# Side-chain variants of a minibinder against a bacterial tautomerase

The starting design is a 94-residue minibinder that lays its third strand along a strand of the target, a bacterial tautomerase, and rests its second helix against a target helix.

Target sequence: MPIITVEIFPGRTNDQKRRIAKRLTDSMVEICGAKPQAVHVLFTEVDPTDWAVAGELCSDRASEPAKSG

Starting design: QDHPYILSAETAARIERRDGKAYLTLRLTVEDVDGYTFAIMILERLTEASLEAGRRGDLNSGYPTPRQMAEQHARNALDAARDMVDEMRRAAQQ

The two are predicted to dock like this:
């Protein structure tokens, strides 16, 4: 019954999505006692031109990523 | 939070009512050090038993309070976010 929505930029592979969904499902089973079949994980891909933080489009920030860190 | 590649992680939780039913919404928003942003939202319907336990402060009812559920969902979402950031860093270093 729990619905988990992951909002993220495009570009995740099916393998990455499978691992993320499995991790979230396993946690719901362990922590909340949900049956695995009742846990829904939805991936909503959002273009960086459609996502803004602090009034700035993510597409503008992603064009110059920090290379050191 | 102390993850080396997460710049910020913010949680917000609230109870929403729709069509006479109560839902807990937990939203985690993450920004990594490269400026990528993502969000994990967990939506779960609250039972009347959980709502009543929350109103009474009854931690022994056998039903989690809305606050307890929000705290567990925040930890779950943060663990998943850490795994997602680790995986993106690994892929970027090829």

Binder Ala39, Met41 and Leu43 form backbone hydrogen bonds with target Glu7, Thr5 and Ile3, while the binder helix runs alongside target Arg19 through Ile31. All structures and binding effects are computed by a model, not measured. Each round edits the incumbent, the best design so far, and is compared with it.

1. Binder histidine 73, a helix residue resting on target Met28, is changed to tryptophan. When this is modeled, the complex is essentially unaffected, and the incumbent stays. Trp73 still meets Met28, and binder Glu44 reaches target Pro2, but the larger ring appears to add little.

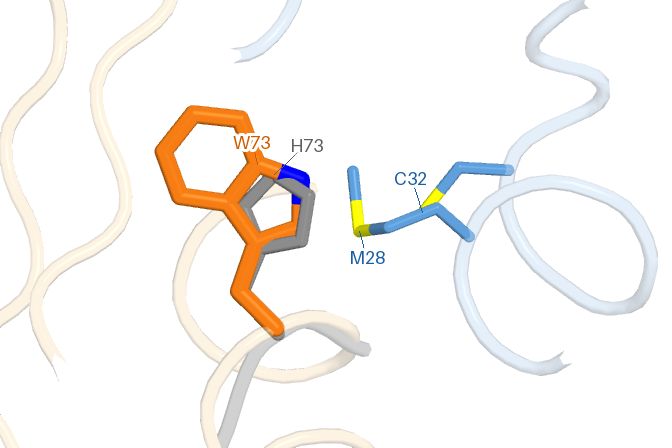
Histidine 73 to tryptophan beside target Met28 and Cys32, with the old side chain gray, the new one orange and target residues blue. Only one of the repeated predictions is pictured each time, with dashes for its possible hydrogen bonds; the text goes by what most predictions agree on, which may be fewer bonds.

2. Methionine 41, whose backbone pairs with target Thr5, is changed to threonine. Predicted binding is improved, and the edit is kept. The pairing is unchanged, so the gain may reflect the preference of β-branched threonine for strands.

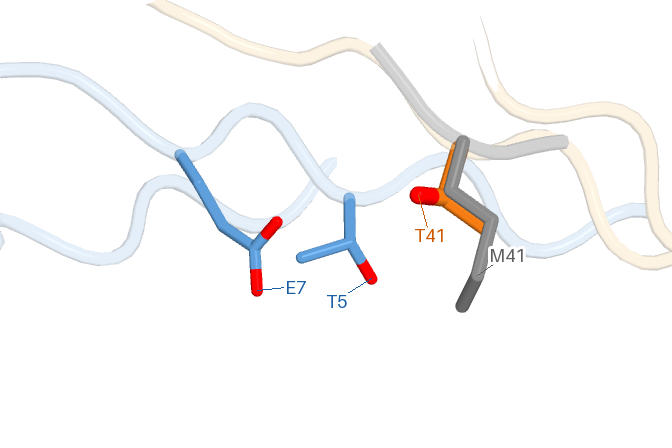
Methionine 41 to threonine, with target Thr5 and Glu7.

3. Valine 33, in a loop grazing target Glu64, Pro65 and Ala66, is changed to leucine. The variant is expected to bind about as before and is not adopted. Leu33 has no lasting target contact, suggesting a peripheral position.

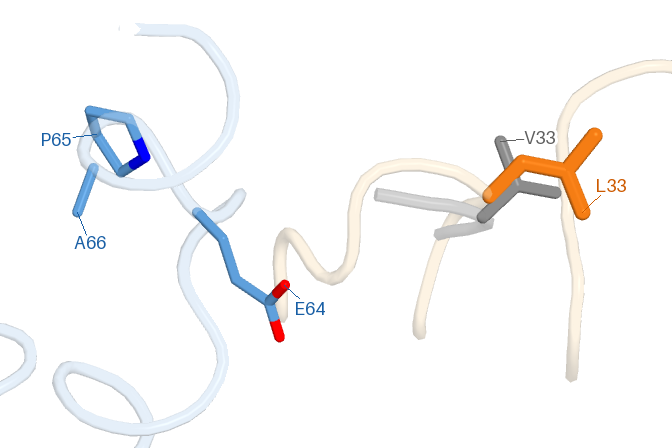
Valine 33 to leucine, with target Glu64, Pro65 and Ala66.

4. Glutamate 31, on the second strand and salt-bridged to target Arg61, goes to aspartate, and leucine 43, paired with and lying against target Ile3, to phenylalanine. Affinity will probably decrease, so neither is kept. Those contacts persist and binder Thr37 picks up target Phe9, leaving the decline unexplained.

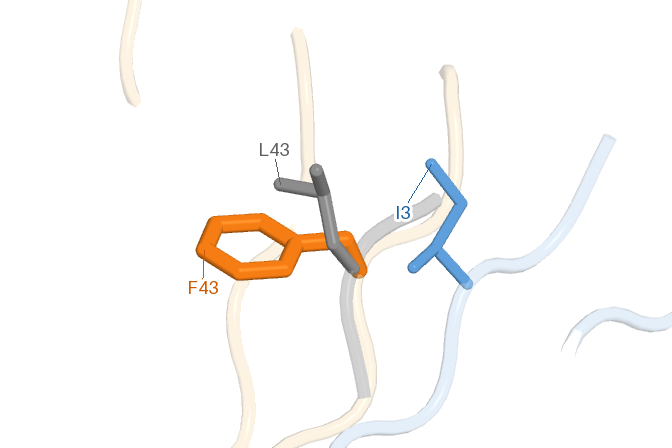
Leucine 43 to phenylalanine, with target Ile3.

5. On the pairing strand, isoleucine 42, against target Ile4, goes to valine, and leucine 43, bonded to target Ile3, to proline. Predicted affinity is greatly reduced, and the incumbent stands. The model cannot place the variant reliably. Proline lacks an amide hydrogen and plausibly breaks the pairing, although its effect is not isolated.

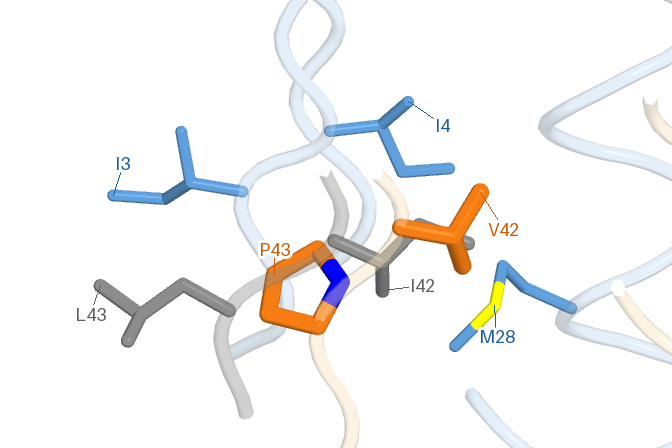
Leucine 43 to proline and isoleucine 42 to valine, with target Ile3, Ile4 and Met28.

6. Phenylalanine 38, on the strand against target Ile8, goes to histidine, and asparagine 76, on the helix against target Ser27 and Met28, to aspartate. The modeled complex is strongly destabilized, and both edits are dropped. No dependable binding arrangement emerges. Added polarity or charge beside hydrophobic target residues could be costly at either site.

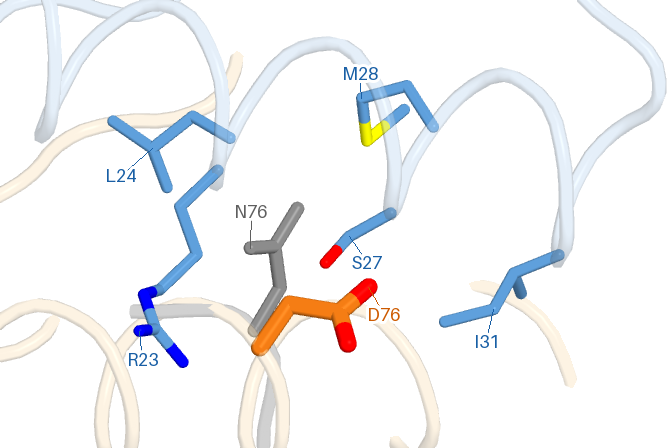
Asparagine 76 to aspartate, with target Ser27, Met28 and Ile31.

7. Leucine 43, which meets target Ile3 through both backbone and side chain, is changed to lysine. Computed binding is roughly preserved, and the incumbent remains. Lys43 keeps the hydrogen bonding but loses the packing, suggesting that the backbone matters more here.

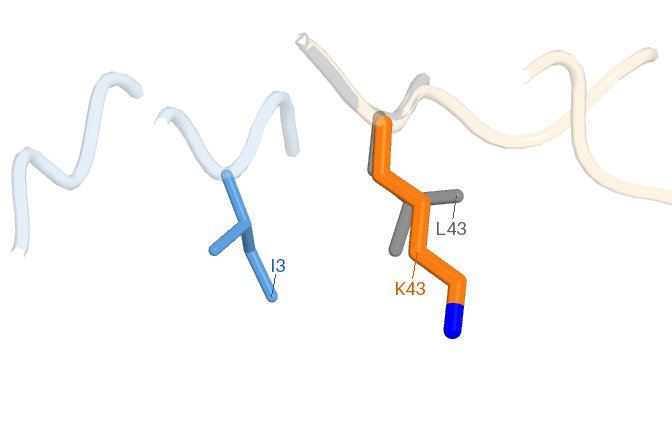
Leucine 43 to lysine, with target Ile3.

8. Isoleucine 40, a strand residue brushing target Ile4, Thr5 and Leu24, goes to leucine, and methionine 84, on the helix against target Ile20, to glutamate. The variant is predicted to bind far more loosely and is set aside. Its placement is uncertain. Burying a carboxylate beside Ile20 is a likely cost, though Leu40 may contribute.

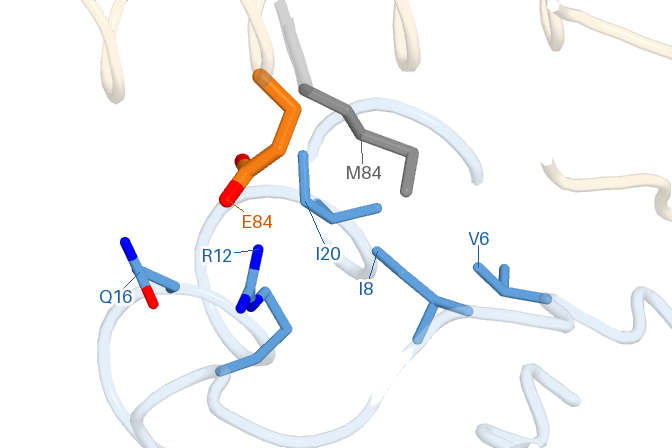
Methionine 84 to glutamate, laid onto the earlier design's pose, with target Val6, Ile8 and Ile20.

9. Threonine 37, a strand residue against target Trp51, is changed to valine. Affinity is expected to increase, and the edit is carried forward. Val37 contacts both Phe9 and Trp51 of the target; a methyl in place of a hydroxyl probably suits this aromatic patch.

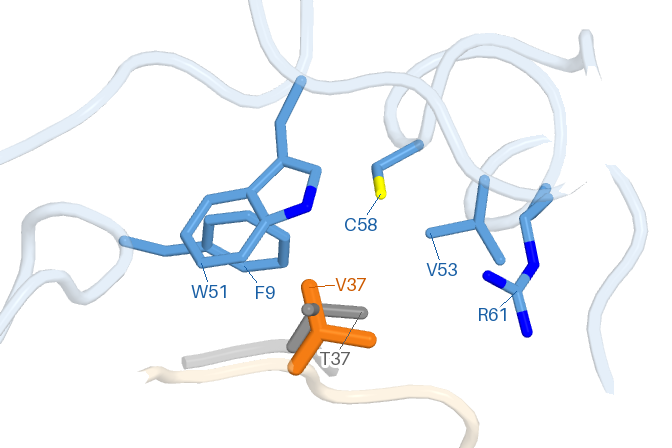
Threonine 37 to valine, with target Phe9, Trp51 and Cys58.

10. Isoleucine 42, against target Ile4, goes to serine, and histidine 73, against target Met28, to arginine. Computed affinity is sharply reduced, and neither is retained. Ser42 only skims target Ile3 and Ile4, while Arg73 lies on target Met28 and Cys32. Lost strand packing, a charge on a nonpolar surface, or both may be responsible.

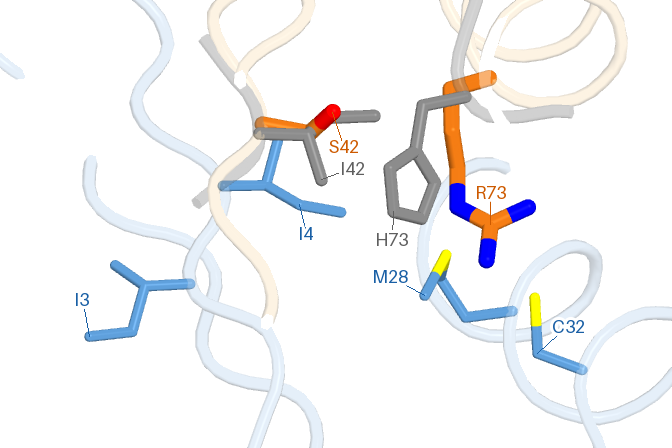
Isoleucine 42 to serine and histidine 73 to arginine, with target Ile3, Ile4, Met28 and Cys32.

11. Tyrosine 36, which rests on target Phe9 and hydrogen-bonds to its backbone, goes to asparagine, and aspartate 83, a helix residue salt-bridged to target Arg23, to phenylalanine. When these are modeled, the complex is stabilized, and both join the incumbent. Asn36 scarcely reaches Phe9, but Phe83 covers target Arg19, Ile20 and Arg23, and binder Asp79 takes over the salt bridge. The ring may suit the isoleucine and the arginines' aliphatic stems, although the edits are not separated.

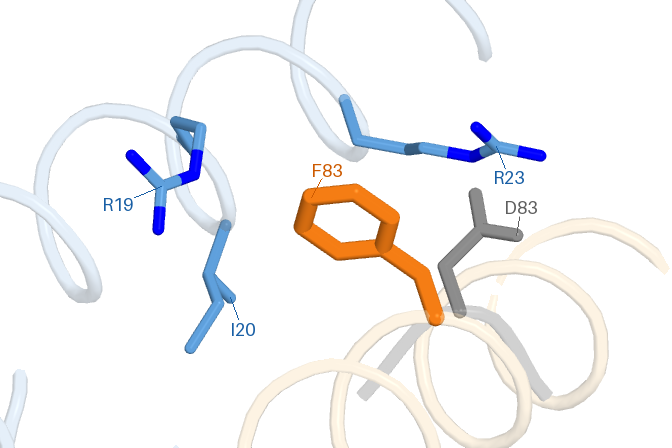
Aspartate 83 to phenylalanine, with target Arg19, Ile20 and Arg23.

12. Phenylalanine 38, against target Ile8, goes to leucine, and methionine 88, on the helix against target Arg12, to tyrosine. Predicted binding is impaired, and both are discarded. Tyr88 still meets Arg12, whereas Leu38 only grazes target Glu7, Ile8 and Trp51, so lost packing at 38 is a possible cause.

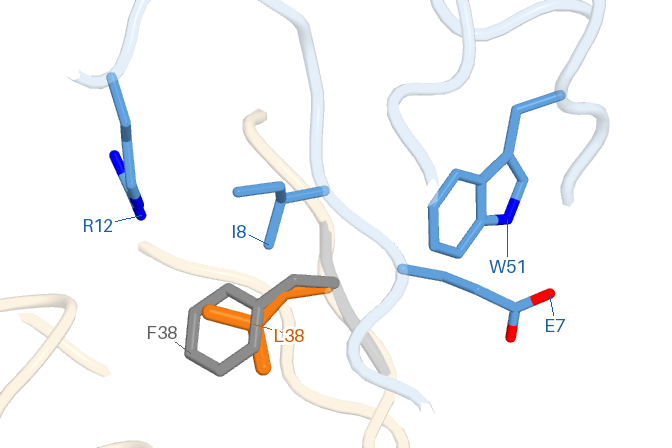
Phenylalanine 38 to leucine, with target Glu7, Ile8, Arg12 and Trp51.

13. Threonine 41, paired with target Thr5, goes to phenylalanine, and histidine 73, against target Met28, to leucine. The variant is expected to bind much more loosely, and the incumbent holds. Phe41 keeps the pairing, Leu73 spreads over target Met28, Ile31 and Cys32, and binder Asn76 adds contacts with target Ser27 and Ile31. These contacts do not explain the loss. Removing β-branching at 41 may matter, as may the new approach of binder Arg90 to like-charged target Arg19.

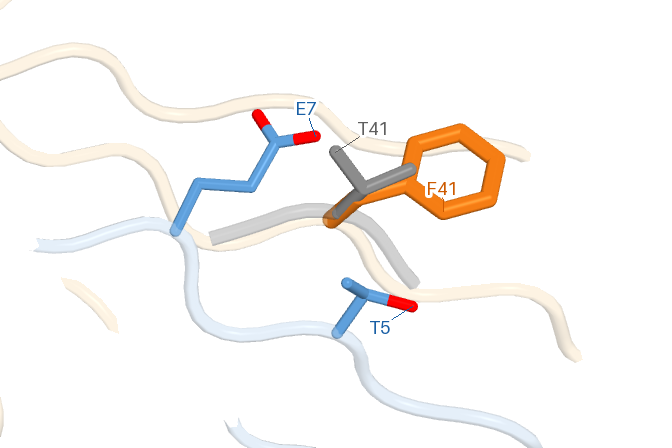
Threonine 41 to phenylalanine, with target Thr5 and Glu7.

14. Glutamate 31, the partner of target Arg61, is changed to tryptophan. Predicted affinity stays about level, and glutamate is retained. Trp31 gives up the salt bridge and just brushes target Val53, suggesting that the bridge contributes little.

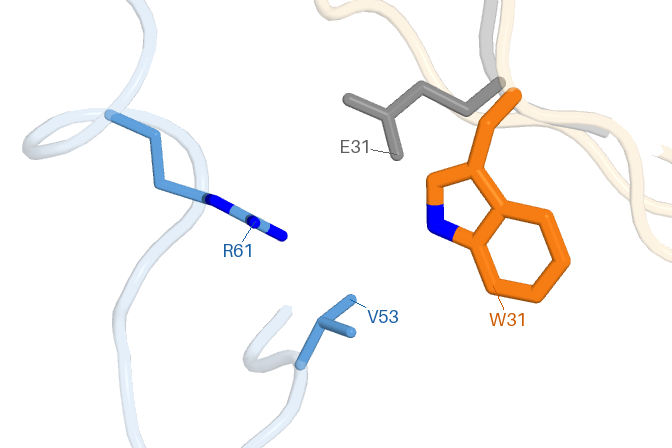
Glutamate 31 to tryptophan, with target Val53 and Arg61.

15. Phenylalanine 38, against target Ile8, goes to serine, and phenylalanine 83, across target Arg19, Ile20 and Arg23, back to aspartate. Modeled affinity is reduced, and both phenylalanines stay. Ser38 hardly reaches the target, and Asp83 contacts only Arg23, reclaiming the bridge from binder Asp79. New packing of binder Asn36 on target Phe9 and binder Ile40 on target Val6 apparently cannot offset losing the rings.

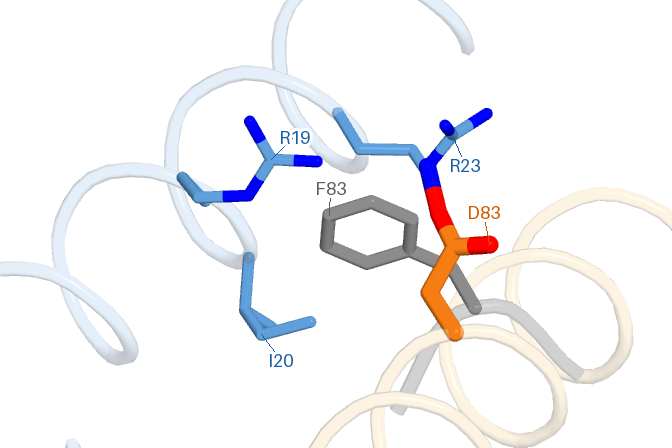
Phenylalanine 83 to aspartate, with target Arg19, Ile20 and Arg23.

16. Leucine 43, paired with target Ile3, goes to asparagine, and methionine 84, against target Val6 and Ile20, to arginine. The modeled complex is severely destabilized, and neither is kept. Asn43 preserves the pairing. Arg84 keeps Ile20 but loses Val6 and nears target Arg12, which binder Met88 no longer contacts. As in round 8, charge at 84 is the likelier problem.

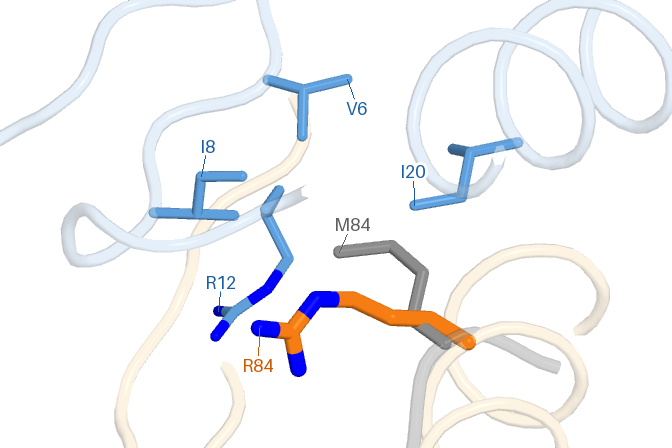
Methionine 84 to arginine, with target Val6, Ile8, Arg12 and Ile20.

17. On the helix, asparagine 76, against target Ser27, goes to valine, and glutamate 87, salt-bridged to target Arg19, to glutamine. Predicted binding is improved, and both are adopted. Val76 contacts target Ser27, Met28 and Ile31, while Gln87 lies on target Gln16 and Ile20 and hydrogen-bonds to the Gln16 backbone. Binder Arg75 also reaches Ile31, and binder Asp79 bonds to Ser27. The helices seem to fit more closely, though neither edit can be credited alone.

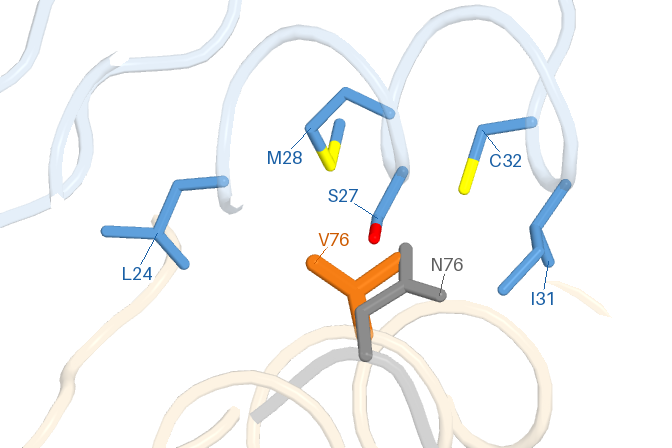
Asparagine 76 to valine, with target Ser27, Met28 and Ile31.

The best design overall is the round 17 variant, which carries Asn36, Val37, Thr41, Val76, Phe83 and Gln87 and ranks far above the start in predicted binding.

Final design: QDHPYILSAETAARIERRDGKAYLTLRLTVEDVDGNVFAITILERLTEASLEAGRRGDLNSGYPTPRQMAEQHARVALDAARFMVDQMRRAAQQ

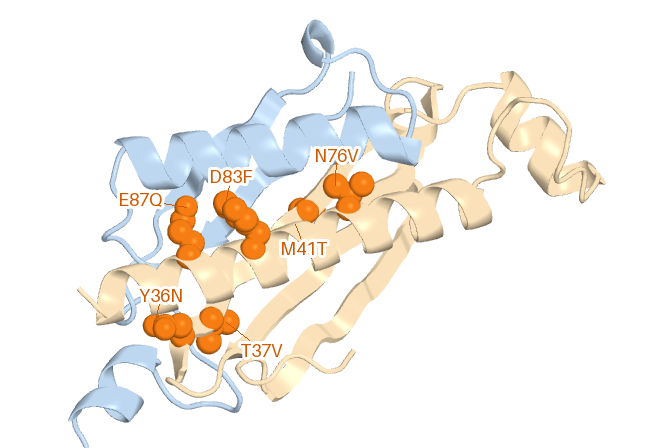
The final complex, with the target pale blue, the binder pale orange and side chains that differ from the start as orange spheres.

Against this target, the predictions favor an unbroken strand pairing binder positions 39, 41 and 43 with target Glu7, Thr5 and Ile3. They prefer threonine at 41 and valine at 37, beside target Trp51. Combined edits also suggest keeping phenylalanine at 38 against target Ile8 and isoleucine at 42 against target Ile4.

On the helix, where the evidence comes mostly from combined edits, they favor a largely hydrophobic face: valine at 76 toward target Met28 and Ile31, and phenylalanine at 83 and methionine at 84 around target Ile20, with polar contacts from binder Asp79 and Gln87. They disfavor variants with proline in the pairing strand, smaller side chains at 38 or 42, or charge at 76 or 84. The salt bridge at 31 and side-chain packing at 43 appear dispensable.